A nanobody against a sporulation protein from Lachnotalea sp. AF33-28, step by step

The target is a sporulation protein from Lachnotalea sp. AF33-28, possibly a single domain of it, and the binder is a nanobody.

Target sequence: MIKGGAALFDAVQIYMNGNQSLYIENYKGLIHYTDQLIRIQAKKYKISVVGQELNIAAYTNEEMQITGFITDIRFEY
Starting binder sequence: QVQLVESGGGLVQAGGSLRLSCAASGSIPSDYGVGWYRQAPGKQRELVAAINSRGNAIYADSVKGRFTLSRDNAKNTVYLQMNSLKPEDTAVYYCNVLELPDYWGQGTQVTVSS

In silico complex, binder last:
Amino acid sequence: MIKGGAALFDAVQIYMNGNQSLYIENYKGLIHYTDQLIRIQAKKYKISVVGQELNIAAYTNEEMQITGFITDIRFEY
Amino acid sequence: QVQLVESGGGLVQAGGSLRLSCAASGSIPSDYGVGWYRQAPGKQRELVAAINSRGNAIYADSVKGRFTLSRDNAKNTVYLQMNSLKPEDTAVYYCNVLELPDYWGQGTQVTVSS
């Protein structure tokens, strides 16, 4: 049961399978796409996924899958 | 400073094809991706496809299987091959570097008649 989640303005959901696969839901846009940095626009902040051999393996209206060797996830206001 | 210029739009029948070009005035930095966007009248601009420096491309759901994005580093040009065009693909198409400044060129009009 998730009680406060619906109240806070389209929060991005992040799910990881180890450090090699990351799923992002409810994002607004793609800002940057390189082997070492994928940056995503959310409603109130940006998300920087840092690593090596990064790739966007899936990209739909609802979710994105990032694969590679992920070292950092940063939230930038 | 890189400037990007769109070309290749036009009027085409449904089911037809067009190839859009995004030409850069200088080298696109090796760590930057390039995106194609489109905007139909009364709608917000949306990302259609993006390509990273290694040539790996992603596509919006509405264009998957029909559009192919590629880059030719020797010509400093990114191409959007649009096949099986539909009337709903009608829009002005823009390219830009996948980093934020709010500079948009004039775009190139694509009109798909039924």

Every structure and outcome here was computed, not measured: a change in binding means that a structure prediction model rated the variant's interface differently. Residues are numbered sequentially along each chain shown. Each step altered the parent, meaning the best design so far.

Step one combined Asp31Thr/Gly33Trp/Ile58Tyr. In the parent, the binder's Asp31 and Gly33, both in CDR1, sat lightly against the target's His32, Thr34 and Tyr33. Ile58, in CDR2, packed against the target's Ile56 and Tyr59. The three changes in the binder were predicted to weaken binding greatly, so the parent stayed. The model no longer placed the complex with confidence. Large aromatic rings at 33 and 58 may have been too bulky for the space, though the changes were not separated.

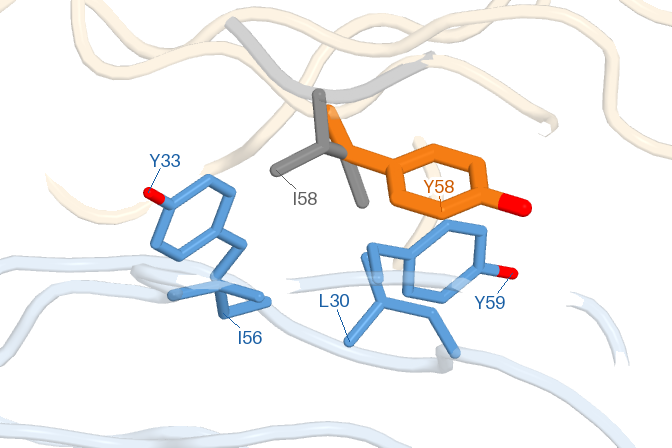
Ile58Tyr laid onto the parent's pose, with the old side chain gray, the new one orange, and the target's Leu30, Tyr33, Ile56 and Tyr59 blue. In every panel, a dashed line is a polar contact in that particular model; the text follows the consensus of the predictions, so the two can differ.

Step two was Tyr59Phe/Glu99Met/Leu100Ile. The binder's Tyr59 in CDR2 lightly met the target's Tyr59. In CDR3, Glu99 hydrogen-bonded to His32 and, backbone to backbone, to Ile31, while Leu100 packed on Ile31. Set against the parent, the variant ranked about equally for predicted binding, and the parent was kept. Met99 now packed on His32, and Ile100 lost its steady contact. Arg54 stopped packing on the target's Asp35, but Asn52, Ser53 and Asn56 gained hydrogen bonds to Asn55, Asp35 and Tyr33. Gains and losses probably offset each other.

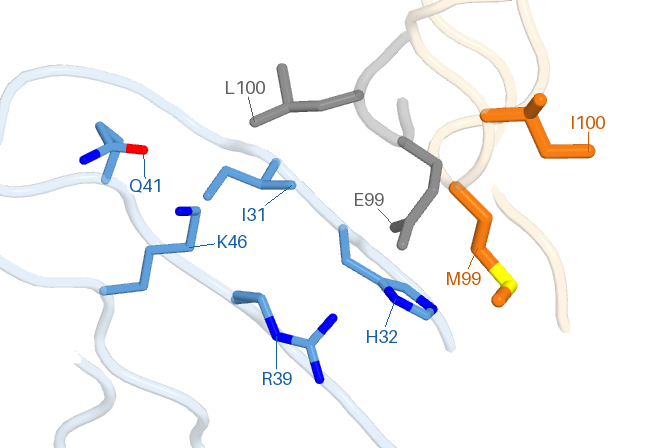
Glu99Met and Leu100Ile, with the target's Ile31, His32, Arg39, Gln41 and Lys46.

Step three paired Asp31Leu with Asn52Leu. Asp31 lay close to the target's His32 and Thr34, and Asn52, in CDR2, packed on its Tyr33. The predicted interface was likely much worse than the parent's, which remained in place. No reliable arrangement of the two proteins emerged. Both changes swapped a polar side chain for a greasy one, which may suit this partly polar surface poorly.

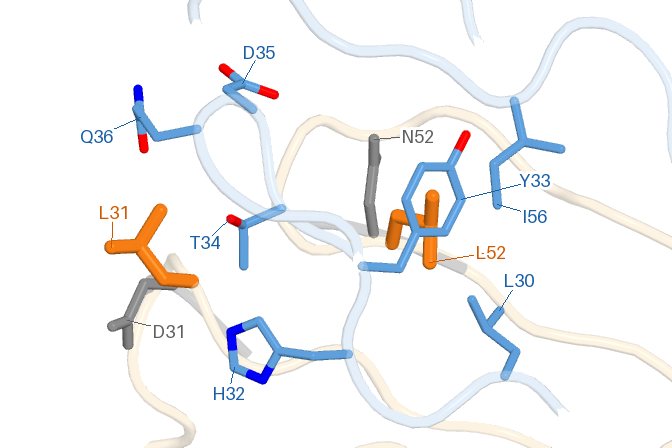
Asn52Leu and Asp31Leu laid onto the parent's pose, with the target's Leu30, His32, Tyr33, Thr34, Asp35, Gln36 and Ile56.

Step four brought Arg54Gly/Ile58Arg. Arg54, in CDR2, packed on the target's Asp35, formed a salt bridge with it and hydrogen-bonded to the backbone of Leu54. Ile58 packed on Ile56 and Tyr59. Adding these changes should, by prediction, make binding far weaker, and the parent was retained. The model lost its confident placement. Glycine cannot supply the positive charge that met Asp35, and arginine put a charge where a greasy side chain had been; either could have contributed.

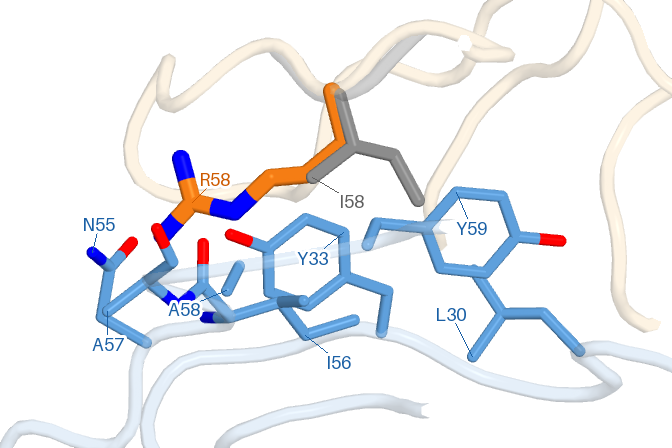
Ile58Arg laid onto the parent's pose, with the target's Leu30, Tyr33, Asn55, Ile56, Ala57, Ala58 and Tyr59.

Step five was Asn52Met/Arg54Met. The parent's Asn52 still packed on the target's Tyr33, and Arg54 still held Asp35 and the backbone of Leu54. Against the parent, this pair likely loses by a wide margin on predicted binding, so neither change was carried forward. The complex could not be placed dependably. Methionine is long but uncharged, so the pairing with Asp35 would be lost, a plausible part of the cause.

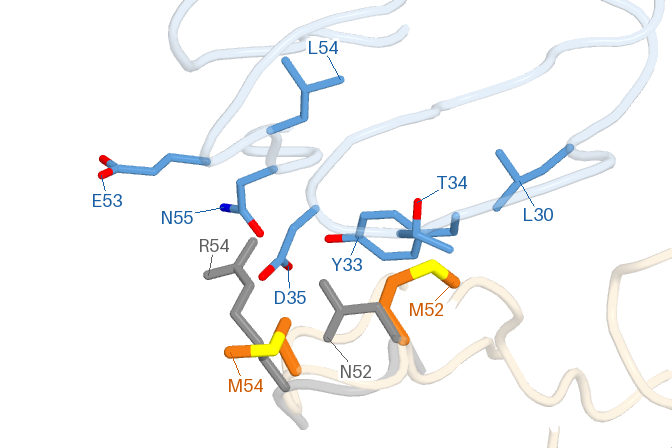
Arg54Met and Asn52Met laid onto the parent's pose, with the target's Leu30, Tyr33, Thr34, Asp35, Glu53, Leu54 and Asn55.

Step six joined Ala50His to Ile58Trp, both in CDR2. Ala50 made slight contact with the target's Leu30, while Ile58 covered Ile56 and Tyr59. Together the changes in the binder were predicted to weaken binding severely, and the parent held. Its pose was not recovered with any certainty. Both new side chains are much larger than the old ones, so crowding is a reasonable suspicion.

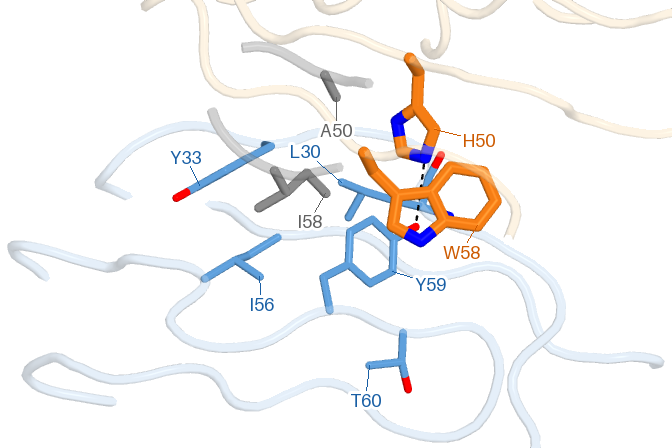
Ile58Trp and Ala50His, with the target's Leu30, Tyr33, Ile56, Tyr59 and Thr60.

Step seven was Asn52Leu/Tyr59Phe/Leu100His. Asn52 packed on the target's Tyr33, the binder's Tyr59 lay near the target's Tyr59, and Leu100 packed on Ile31. Measured against the parent, the variant ranked far lower for predicted binding and was dropped. Again the model gave no dependable complex. Tyr59Phe had been part of a neutral step, so the other two changes look more suspect, particularly the loss of polarity at 52.

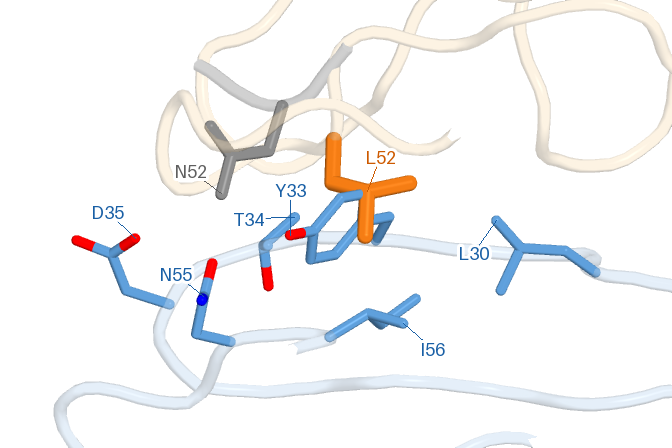
Asn52Leu laid onto the parent's pose, with the target's Leu30, Tyr33, Thr34, Asp35, Asn55 and Ile56.

Step eight combined Val34Met/Leu100Tyr/Pro101Gly. Neither Val34, in CDR1, nor Pro101, in CDR3, had a steady contact with the target; Leu100 packed on Ile31. The predicted interface was likely better than the parent's, and all three changes were carried forward. None of the new residues touched the target steadily. Elsewhere, Asp31 now packed on Thr34, and Asn56 on Asn55. The contacts do not show which change helped, or how.

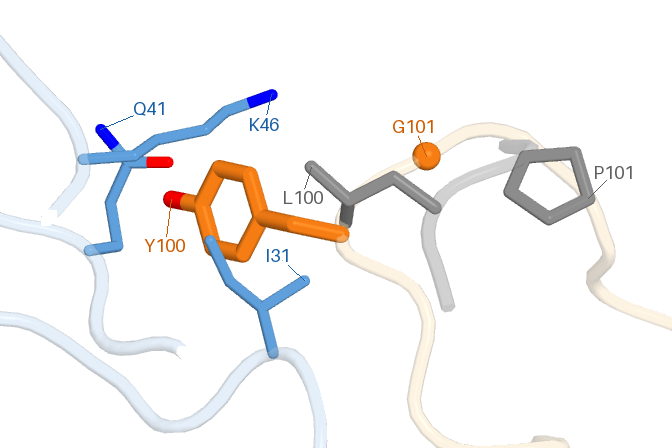
Leu100Tyr and Pro101Gly, with the target's Ile31, Gln41 and Lys46.

Step nine, on this new parent, was Asn52Arg/Tyr100Ile. Asn52 packed on the target's Tyr33, and Tyr100 had no steady contact. Adding the pair should, by prediction, make binding far weaker; the parent was unchanged. The model offered no trustworthy pose. Arginine is longer than asparagine and charged, so it may have disturbed the contact with Tyr33, but the changes were not tested apart.

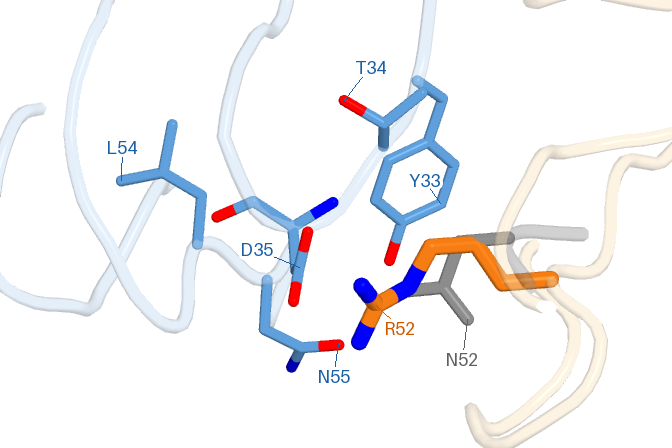
Asn52Arg, with the target's Tyr33, Thr34, Asp35, Leu54 and Asn55.

Step ten was Gly33Leu/Leu98Phe. Gly33 lay close to the target's Tyr33 and Thr34, and Leu98, in CDR3, skirted Leu30, Ile31 and Tyr33. Against the parent, the variant likely loses heavily on predicted binding, so the parent went on. Confidence in the arrangement vanished. Both replacements were bulkier than the originals, which may have left too little room.

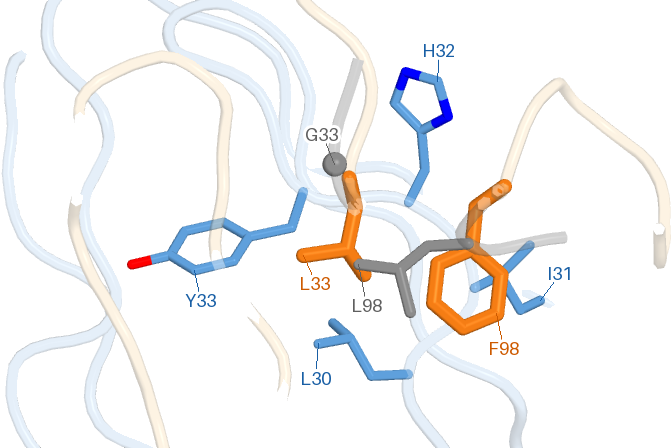
Leu98Phe and Gly33Leu laid onto the parent's pose, with the target's Leu30, Ile31, His32 and Tyr33.

Step eleven was Asp31Ala/Ile51Phe. Asp31 packed on the target's Thr34, though its negative charge lay near that of Asp35. Ile51, in CDR2, had only marginal contact with Tyr33. The two changes in the binder were predicted to weaken binding greatly, and the parent stayed. The binder shifted on the target. Ala31 touched nothing steadily, and Phe51 stayed marginal. Tyr32 now packed on Asp35, and Asn52 and the backbone of Ser53 gained hydrogen bonds, but Arg54 lost its packing, salt bridge and hydrogen bond. Losing that charge pairing probably mattered.

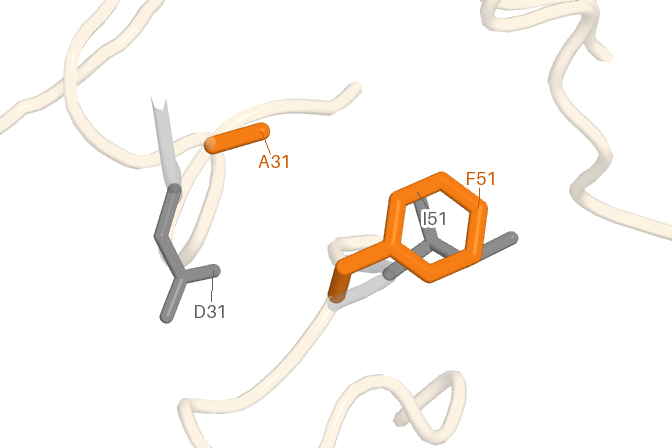
Asp31Ala and Ile51Phe, with no target residue close enough to be drawn.

Step twelve was Gly33Ser/Asn52Arg. Gly33 sat beside the target's Tyr33 and Thr34, and Asn52 packed on Tyr33. Compared with the parent, the variant ranked far lower for predicted binding and was not kept. Ser33 hydrogen-bonded to the backbone of Tyr33. Arg52 packed on Tyr33 and Asp35 and bonded to the backbone of Leu54, but Arg54 lost its own bond there, and Asn56 no longer packed on Asn55. The new arginine may have competed with the old one.

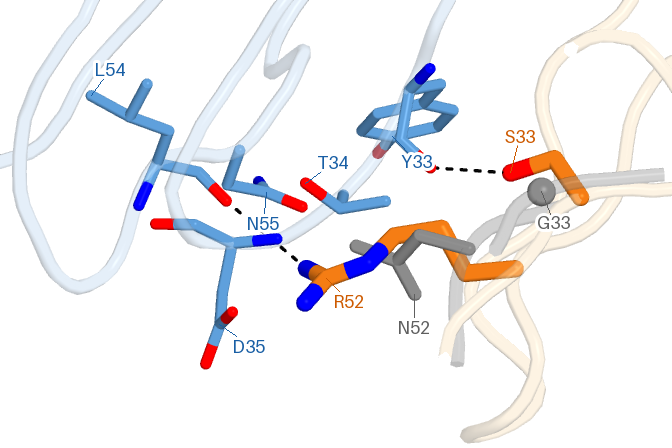
Asn52Arg and Gly33Ser, with the target's Tyr33, Thr34, Asp35, Leu54 and Asn55.

Step thirteen was Ser53Thr/Tyr59His, both in CDR2. Ser53 lay near the target's Asp35, and the binder's Tyr59 near the target's Tyr59. The predicted interface was likely about equal to the parent's, which therefore stayed. Thr53 and His59 kept the same light contacts, and the framework residue Leu47 now packed on Leu30. Serine and threonine are both small and polar, which fits the lack of change.

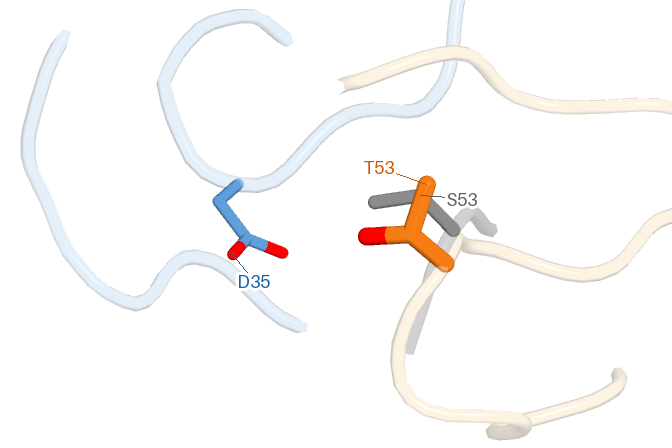
Ser53Thr, with the target's Asp35.

Step fourteen was Arg54Tyr/Leu98Ala. Arg54 held the target's Asp35 and the backbone of Leu54; Leu98 lay near Leu30, Ile31 and Tyr33. Adding both changes should, by prediction, make binding far weaker, and the parent was kept. The complex had no credible placement. Tyrosine lacks arginine's charge and alanine covers less greasy surface, so both may have cost something.

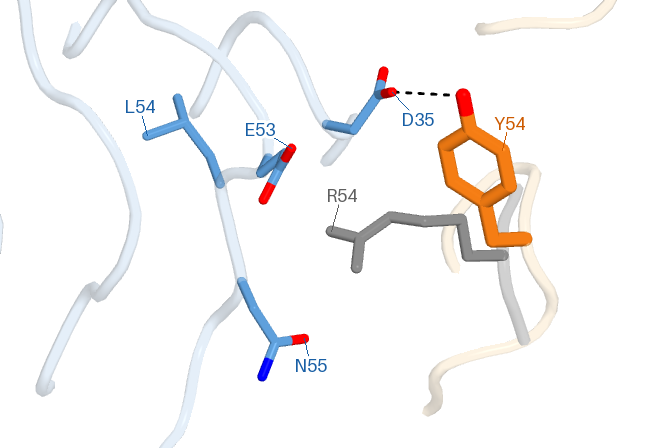
Arg54Tyr, with the target's Asp35, Glu53, Leu54 and Asn55.

Step fifteen was Gly33Ser/Tyr100Gln. Gly33 had light contact with the target's Tyr33 and Thr34, and Tyr100 had none that lasted. Against the parent, the pair likely wins on predicted binding, and both changes were carried forward. Ser33 packed on Tyr33 and hydrogen-bonded to its backbone, while Asn52 gained a hydrogen bond to Tyr33. Gln100 still made no steady contact. The small polar serine offers a likely explanation, though a share for Gln100 cannot be excluded.

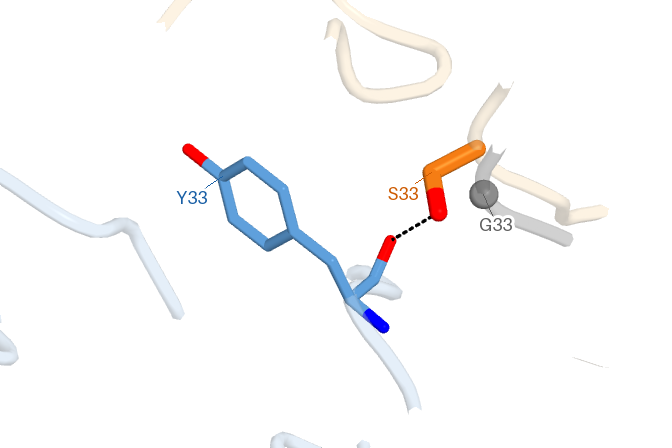
Gly33Ser, with the target's Tyr33.

Step sixteen was Arg54Lys/Ile58Val/Leu98Thr. In the new parent, Arg54 packed on the target's Asp35 and Glu53, with a salt bridge to Asp35 and a hydrogen bond to the backbone of Leu54. Ile58 packed on Ile56 and Tyr59, and Leu98 on Leu30. These changes in the binder were predicted to weaken binding severely, so the parent stood. No pose could be trusted. Lysine kept the positive charge, but valine and threonine offered less greasy surface, which may have added up.

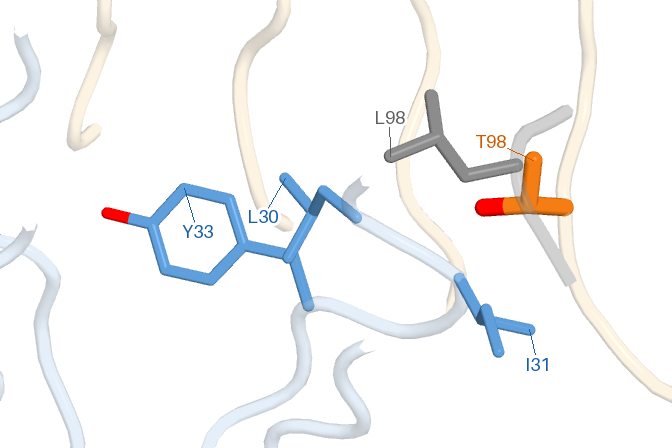
Leu98Thr laid onto the parent's pose, with the target's Leu30, Ile31 and Tyr33.

Step seventeen was Ser33Trp/Ile58Tyr/Tyr59Gln. Ser33 packed on the target's Tyr33 and bonded to its backbone, Ile58 covered Ile56 and Tyr59, and the binder's Tyr59 lay near the target's Tyr59. Relative to the parent, the variant ranked far lower for predicted binding and was set aside. The model could not settle the complex. As in step one, large rings at 33 and 58 may have been too bulky.

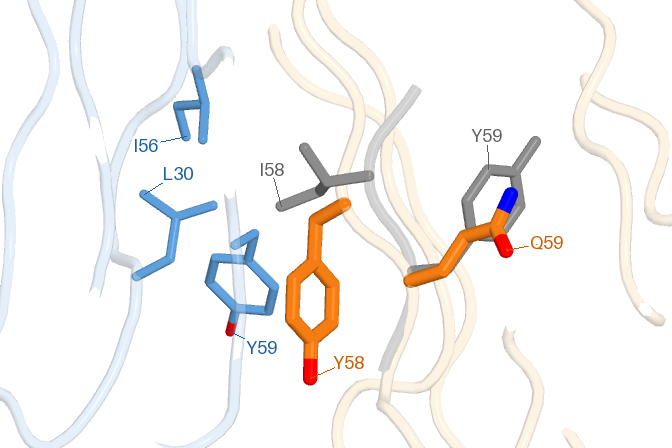
Ile58Tyr and Tyr59Gln laid onto the parent's pose, with the target's Leu30, Ile56 and Tyr59.

Step eighteen was Asp31Tyr/Asn56Asp. Asp31 packed on the target's Thr34 and Asp35 and hydrogen-bonded to the backbone of Asp35, despite the like charges. Asn56, in CDR2, packed on and hydrogen-bonded to Asn55. The predicted interface was likely much worse than the parent's, and the parent remained. Tyr31 kept only a faint contact with Thr34, and Asp56 only a faint one with Asn55. The lost hydrogen bonds probably contributed.

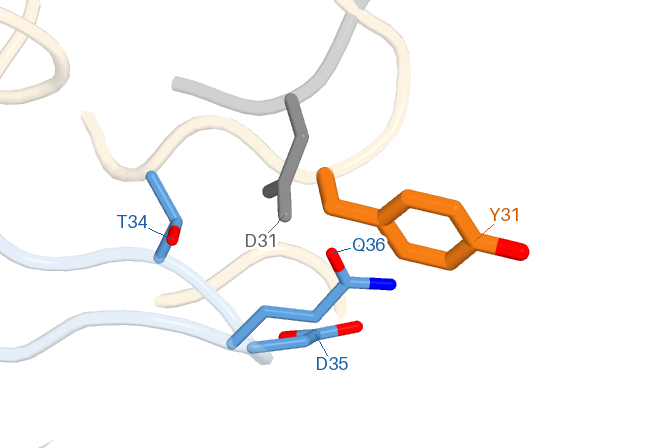
Asp31Tyr, with the target's Thr34, Asp35 and Gln36.

Step nineteen was Asp31Ser/Asn52Gly. Asp31 made the same contacts with the target's Thr34 and Asp35 as before, and Asn52 packed on Tyr33 with hydrogen bonds to Tyr33 and Asn55. Adding the two changes should, by prediction, make binding tighter, and both were carried forward. Ser31 hydrogen-bonded to Asp35, while Gly52 lay only lightly against Tyr33. Ser53 packed on Thr34, bonded to the backbone of Asp35 and paired backbone to backbone with Tyr33. Arg54 lost its salt bridge and its bond to Leu54. Removing the negative charge beside Asp35 may have helped, but the two changes cannot be separated.

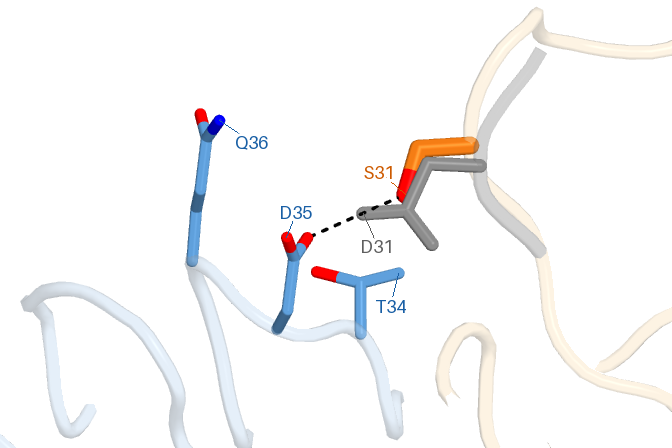
Asp31Ser, with the target's Thr34, Asp35 and Gln36.

The product of step nineteen was the best design overall. It was predicted to bind far better than the start, with moderate confidence in its interface, and differed by Asp31Ser/Gly33Ser/Val34Met/Asn52Gly/Leu100Gln/Pro101Gly.

Final binder sequence: QVQLVESGGGLVQAGGSLRLSCAASGSIPSSYSMGWYRQAPGKQRELVAAIGSRGNAIYADSVKGRFTLSRDNAKNTVYLQMNSLKPEDTAVYYCNVLEQGDYWGQGTQVTVSS

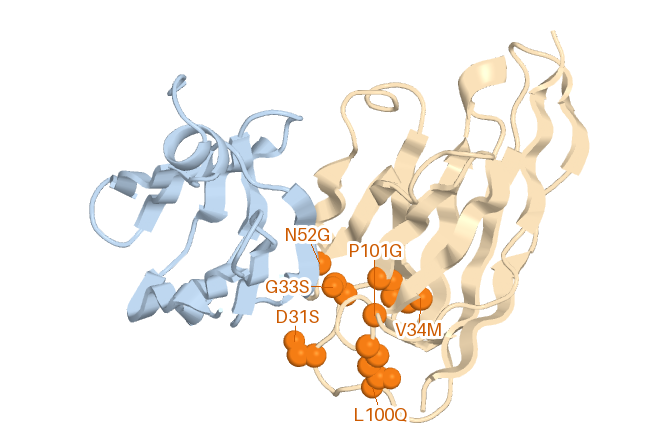
The whole final complex, with the target pale blue, the binder pale orange, and the side chains that differ from the start as orange spheres.

For this target, the predictions favored small polar side chains in CDR1: serine at 31, near the target's Asp35, and serine at 33, against Tyr33. Leucine or tryptophan at 33 appeared only in failing steps. At 52, asparagine and then glycine served, while leucine, methionine and arginine did not. Ser53 made several contacts in the final design, and threonine there was tolerated earlier.

Arg54 was best left alone. It still packed on the target's acidic Asp35 and Glu53 without its salt bridge, and glycine, methionine, tyrosine and even lysine all came with large predicted losses. The greasy patch around Leu30, Ile31, Ile56 and Tyr59 favored Ile58 and Leu98; larger, smaller or charged replacements at 58, and phenylalanine, alanine or threonine at 98, fared badly. Asn56 suited Asn55. Because these changes always came in company, each is a caution, not a proven cause.

Position 100 looked more permissive, since its side chain made no steady contact in the later parents, and the binder's Tyr59 accepted phenylalanine or histidine in neutral steps. Glu99 touched His32, Thr34 and the backbone of Tyr33 in the final design, though methionine had been neutral there early on. Leu47, Asp61 and Lys64 also made contacts from the framework, but were never varied. Overall, the predictions favored keeping the arginine and the greasy anchors, placing small polar groups near Tyr33 and Asp35, and avoiding bulk at 33 and 58.